The target was a DUF4286 domain-containing protein from Sphingomonadaceae.

Target sequence: MANYILVVLTNAQPGRDDDFNAWYDDVHLRDVCAVPGILAARRYMAAPIQPAPDGARWRYLAIYEIETDNLQGVMDEMNARAGTDQMFVSDSLDVAGACATVFGAFSEQG

Starting nanobody, numbered sequentially along the chain: QVQLQESGGGLVQPGGSLRLSCAASGFTFSVLYMRWYRQAPGEEREFVAFINSSGSEINYADSVKGRFTISRDNGKNTLYLQMNSLKPEDTAVYFCVAIAYLRRESWGQGTQVTVSS

All structures were computed, and every verdict on binding came from a predicted score for the interface, not a measurement.

## Position 101

The first mutant put leucine in place of the nanobody's Tyr101, and predicted affinity fell. This CDR3 tyrosine had hydrogen-bonded to the target's His28 and packed against it, Val32, Met78, Ala82, Met87 and Ala100. Leucine is shorter and has no hydroxyl, which may explain why the mutant could not be placed confidently.

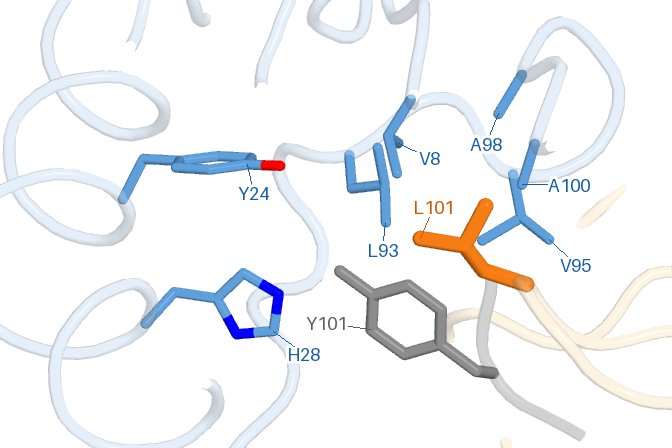
Leucine (orange) in place of Tyr101 (gray), with target residues including Val8 and His28 in blue. These views use one predicted model apiece and draw its polar contacts as dashes; some don't hold up in repeat predictions, and the text doesn't count them.

## Positions 53 and 54

Arginine in place of Ser53 and aspartate in place of Ser54 lowered predicted affinity. The binding pose became uncertain, yet neither CDR2 serine had made steady contact with the target, so the contacts offered no explanation.

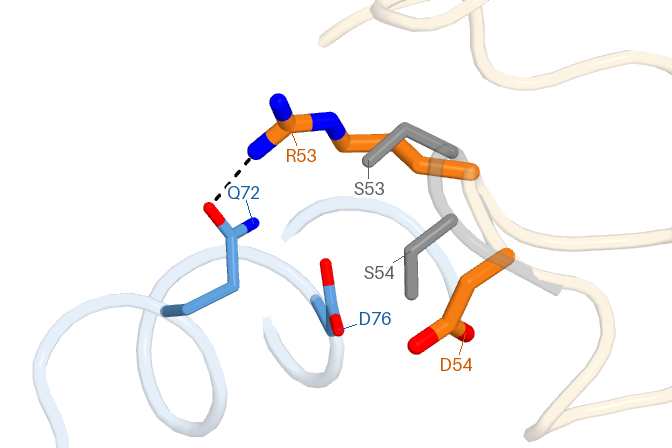
Arg53 and Asp54 with the target's Gln72 and Asp76.

## Position 100

With tryptophan in place of the nanobody's Ala100, the design was inferior by the score. The CDR3 alanine had only grazed the target's Asn79. No reliable pose emerged to show what the large ring did in this setting.

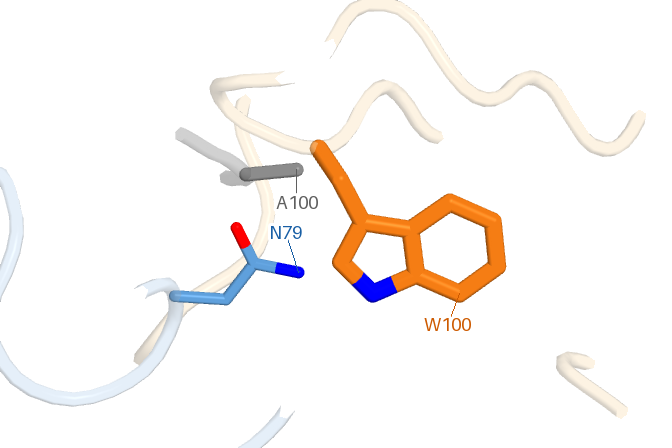
Tryptophan in place of Ala100, with the target's Asn79.

## Positions 35 and 52

Threonine in place of Arg35, together with tyrosine in place of Asn52, gave lower predicted affinity. Arg35 in CDR1 had hydrogen-bonded to the target's backbone at Asn79 and Ala80, and Asn52 in CDR2 to its Asp76. Disturbing either could have caused the uncertain pose that followed.

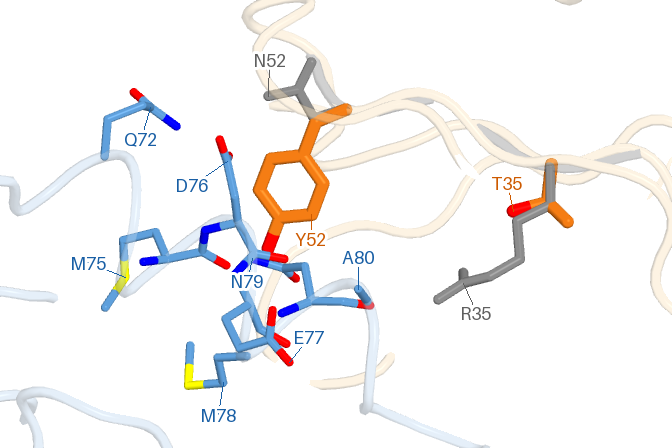
Thr35 and Tyr52 overlaid on the reference pose, with the target's Asp76, Asn79 and Ala80.

## Position 57

Predicted affinity rose with asparagine in place of Glu57. The CDR2 glutamate had scarcely met the target's Asp76, whereas asparagine packed against it and formed a hydrogen bond. Trading a like charge for a neutral donor plausibly suited that carboxylate. This mutant became the reference, the design on which further mutations were made.

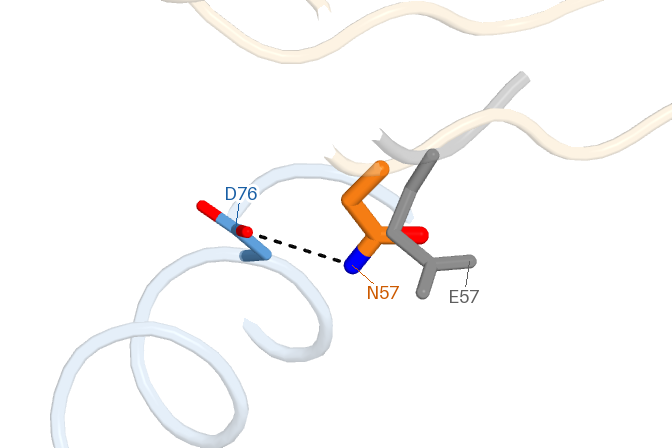
Asparagine in place of Glu57, with the target's Asp76.

## Positions 33 and 50

Valine in place of Tyr33 and isoleucine in place of Phe50 made a mutant superior by the score. In CDR1, Val33 gave up tyrosine's hydrogen bonds to the target's Gln72 and Asp76, but still packed against Asp76 and Asn79 and added Ala80. In CDR2, Ile50 rested on Ala80 as phenylalanine had.

Asp76 also changed partners: Ser53 now bonded to it through both backbone and side chain, while Asn52 lost its bond and Asn57 its contact. The smaller side chains may have let the nanobody reseat on this helix, though neither could be credited alone. Both joined Asn57 in the new reference.

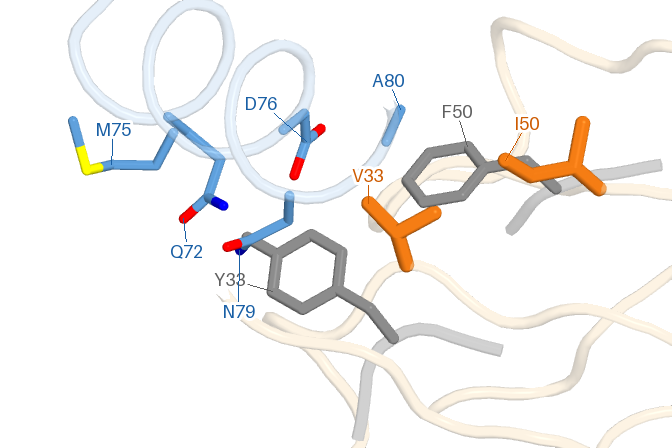
Val33 and Ile50 with the target's Gln72, Asp76, Asn79 and Ala80.

## Position 35

Tryptophan in place of Arg35 sent predicted affinity sharply down. The ring packed against the target's Ala80, but the hydrogen bonds to the backbone of Asn79 and Ala80 vanished. Packing was apparently a poor substitute for arginine's long reach and multiple donors.

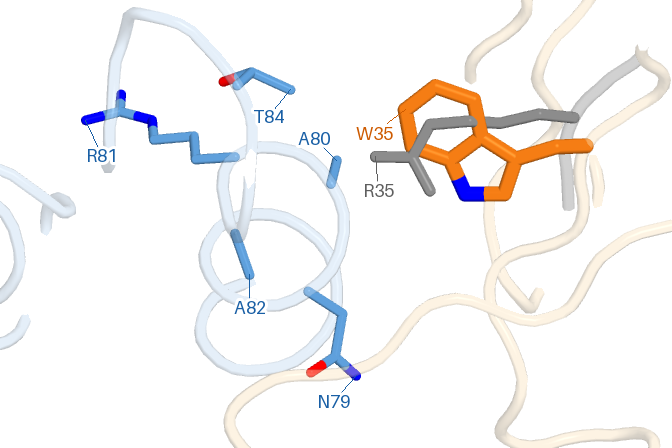
Tryptophan in place of Arg35, with the target's Asn79 and Ala80.

## Positions 53 and 102

Predicted affinity was far lower with asparagine in place of Ser53 and phenylalanine in place of Leu102. Ser53 had bonded to the target's Asp76, while Leu102 in CDR3 had brushed its Val8, Thr10, Leu93, Val95 and Ala98. Either larger residue might have fitted badly, but no dependable pose showed which.

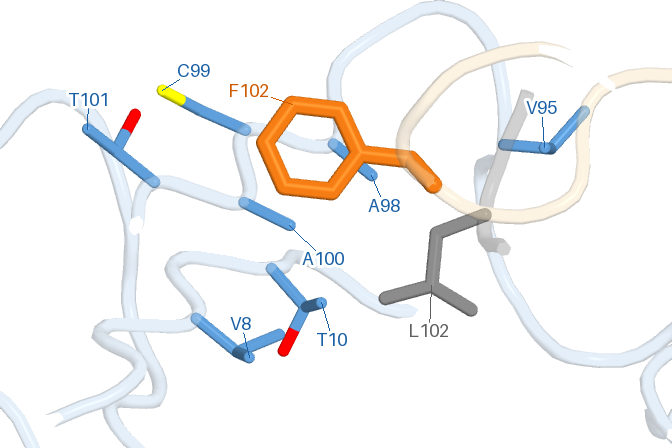
Phe102 overlaid on the reference pose, with the target's Val8, Thr10, Val95 and Ala98.

## Positions 53 and 101

A mutant with aspartate in place of Ser53 and phenylalanine in place of Tyr101 was far inferior by the score. Its placement was unresolved. Aspartate might have repelled the target's Asp76, and phenylalanine lacked the hydroxyl for bonding to its His28, but the two effects could not be separated.

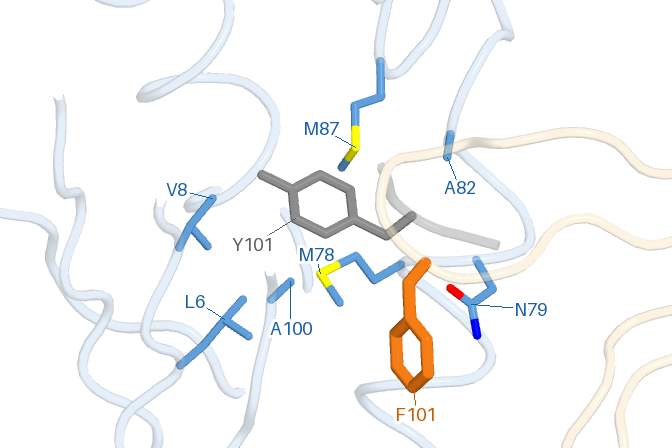
Phe101 overlaid on the reference pose, with the target's Met78, Asn79 and Met87.

## Position 102

With glutamine in place of Leu102, predicted affinity fell steeply. No clear pose remained. Leucine's contacts had been light, but the target's Val8, Leu93, Val95 and Ala98 are nonpolar and would probably offer an amide little compensation for leaving water.

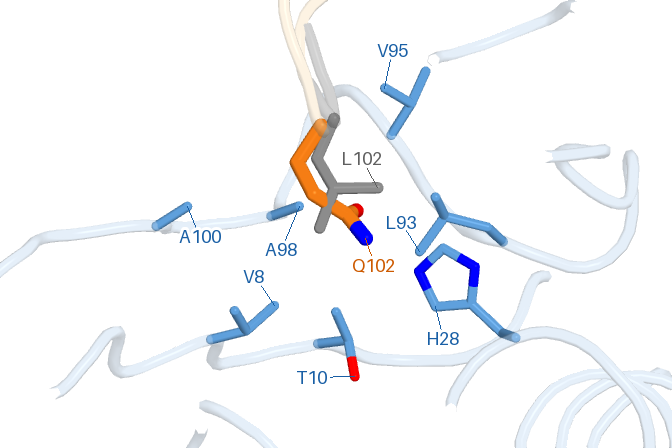
Glutamine in place of Leu102, with the target's Val8, Leu93 and Val95.

## Positions 35 and 102

Histidine in place of Arg35 and valine in place of Leu102 gave much lower predicted affinity. The mutant had no convincing placement. Both side chains were shorter, so histidine may have missed the target's backbone at Asn79 and Ala80, or valine the nonpolar patch around its Leu93.

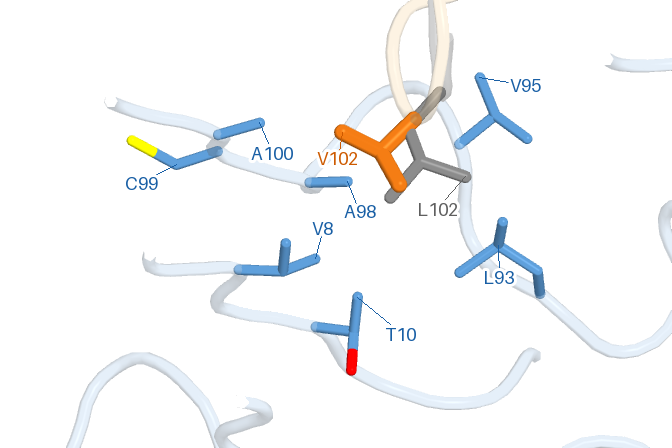
Valine in place of Leu102, with the target's Val8, Leu93 and Val95.

## Position 53

Alanine in place of Ser53 caused a large fall in predicted affinity. The mutation removed only a hydroxyl, yet left the pose in doubt. This suggested that serine's side-chain hydrogen bond to the target's Asp76 mattered, since alanine could in principle have kept the backbone one.

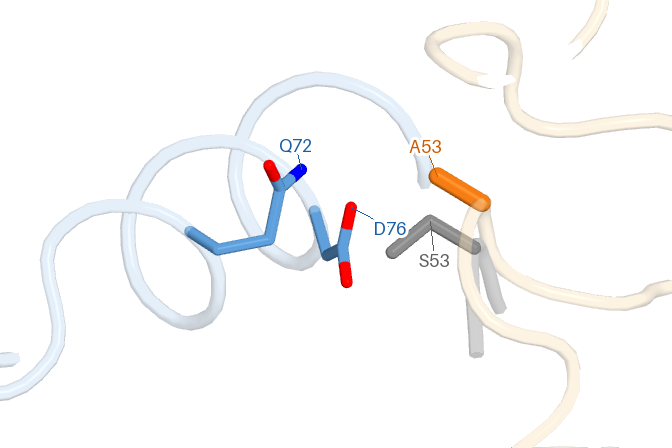
Alanine in place of Ser53, with the target's Gln72 and Asp76.

## Positions 102 and 104

Arginine in place of Leu102, with tyrosine in place of Arg104, proved far inferior by the score. Arg104 in CDR3 had only skimmed the target's Val95 and Ala96. A charge in leucine's nonpolar surroundings seemed a likely problem, but the pairing and the unreliable pose left the cause open.

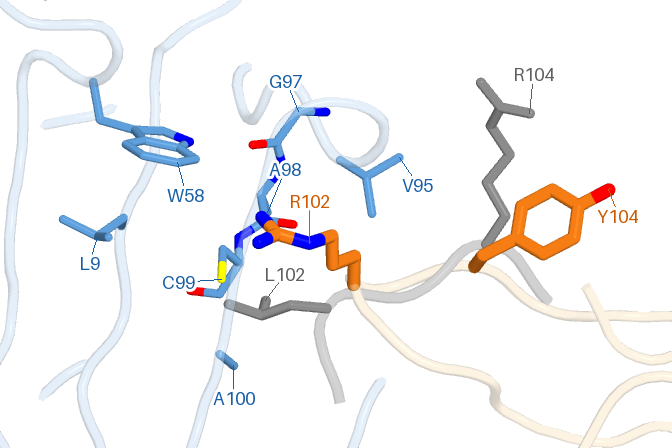
Arg102 and Tyr104 overlaid on the reference pose, with the target's Trp58, Val95 and Ala98.

## Positions 53 and 104

Predicted affinity fell heavily with aspartate in place of Ser53 and tyrosine in place of Arg104. The model found no trustworthy pose. Aspartate again replaced a donor to the target's Asp76 with a like charge, although losing Arg104's light contacts may also have contributed.

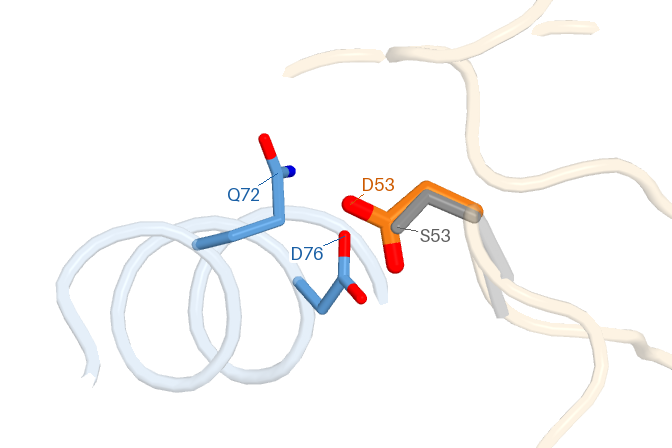
Asp53 overlaid on the reference pose, with the target's Gln72 and Asp76.

## Position 101

Isoleucine in place of Tyr101 left predicted affinity far lower. As with leucine, the placement became uncertain. Hydrophobicity alone seemed insufficient where tyrosine had both bonded to the target's His28 and spread its ring among Val32, Met78 and Met87.

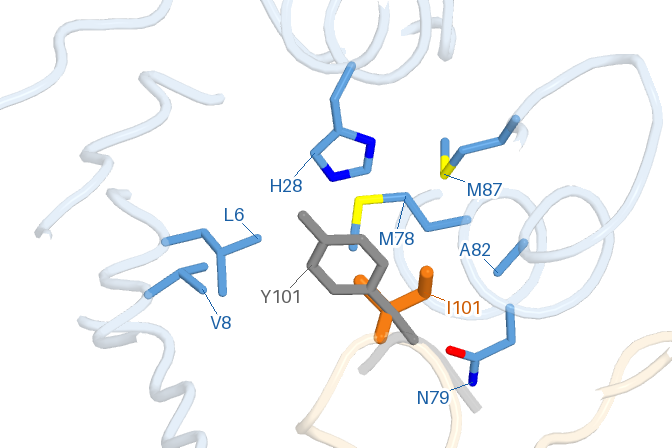
Isoleucine in place of Tyr101, with the target's His28, Met78 and Met87.

## Position 100

Tryptophan in place of the nanobody's Ala100 was tried again, and this time predicted affinity rose. The ring packed against the target's Asn79, which alanine had hardly reached. Elsewhere, Val31 in CDR1 gained a backbone hydrogen bond to the target's Gln72, Ser53 packed against Gln72, and Tyr101 against the target's Val8.

This mutant differed from the earlier, inferior one by Val33, Ile50 and Asn57, which perhaps provided the room or orientation the ring needed. It became the reference.

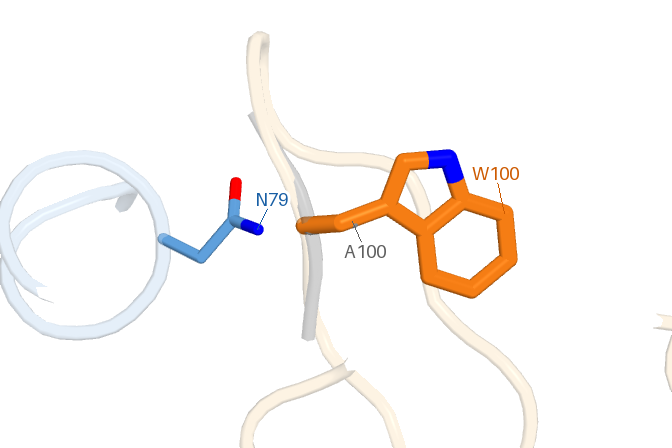
Tryptophan in place of Ala100, with the target's Asn79.

## Position 102

With tryptophan in place of Leu102, the design was far inferior by the score. In the new reference, leucine had packed against the target's Val8, His28 and Leu93. Tryptophan gave no firm pose and was probably too bulky for that space.

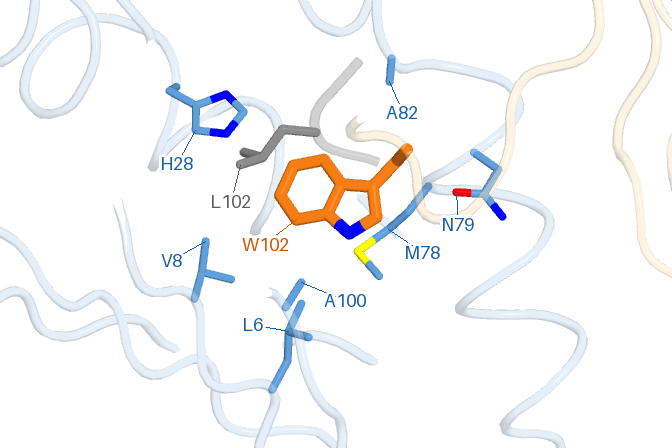
Tryptophan in place of Leu102, with the target's Leu6, Val8 and His28.

## Positions 33 and 35

Isoleucine in place of Val33 and glutamine in place of Arg35 lowered predicted affinity greatly. The pose was unclear. Isoleucine may have crowded valine's spot against the target's Asp76 and Asn79, or glutamine may have failed to reproduce arginine's bonds to the target backbone.

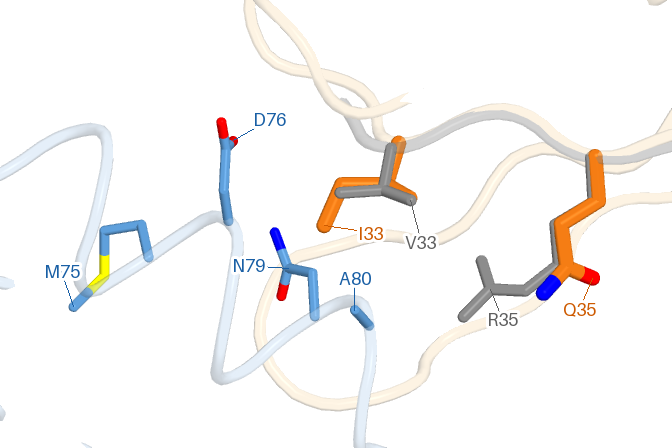
Ile33 and Gln35 overlaid on the reference pose, with the target's Asp76, Asn79 and Ala80.

## Positions 31 and 101

Predicted affinity was much lower with proline in place of Val31 and aspartate in place of Tyr101. No credible pose survived. Proline could have distorted the backbone that bonded to the target's Gln72, while aspartate put a short, charged group into tyrosine's largely nonpolar site.

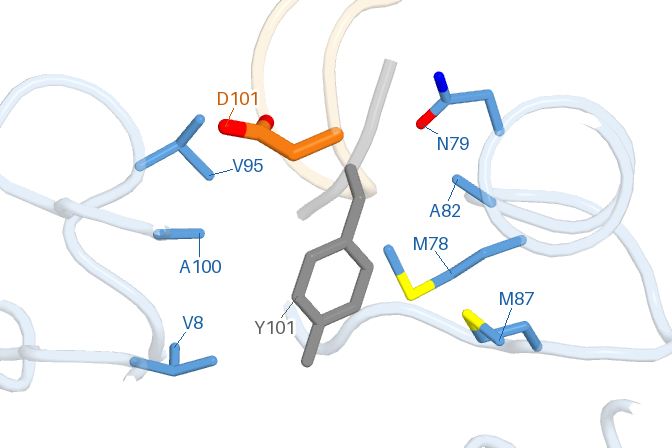
Asp101 overlaid on the reference pose, with the target's Val8, Met78 and Met87.

## What the predictions favored

The best design carried Val33, Ile50, Asn57 and Trp100. Its predicted affinity was far higher than the starting nanobody's, and its interface was modelled with moderate confidence.

Final sequence: QVQLQESGGGLVQPGGSLRLSCAASGFTFSVLVMRWYRQAPGEEREFVAIINSSGSNINYADSVKGRFTISRDNGKNTLYLQMNSLKPEDTAVYFCVAIWYLRRESWGQGTQVTVSS

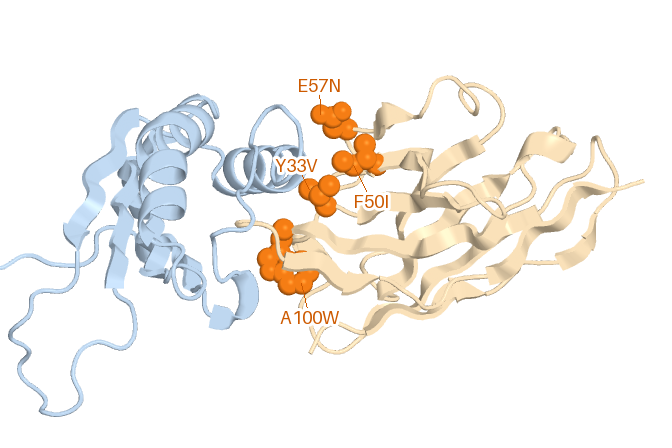
The final complex, with the target pale blue, the nanobody pale orange and the mutated side chains as orange spheres.

Along the target's helix from Gln72 to Ala80, the predictions favored a long hydrogen-bond donor, Arg35, for the backbone at Asn79 and Ala80, and a small hydroxyl, Ser53, for Asp76. Compact Val33 and Ile50 helped as a pair, and neutral Asn57 was preferred to glutamate, though its contact did not last. Trp100 against Asn79 was favored only once those three mutations were present.

On the target's largely nonpolar surface, the predictions favored Tyr101, with a ring for packing and a hydroxyl for His28, and the medium-sized hydrophobic Leu102 against Val8 and Leu93. The nanobody's Arg103 rested on the target's Gly83 and Val89, and Arg104 on its Val95.

The models argued against acidic residues near the target's Asp76, aliphatic replacements for Tyr101, and polar or oversized ones for Leu102. Every mutant that altered Arg35, Ser53, Tyr101 or Leu102 had lower predicted affinity, so the predictions favored keeping all four.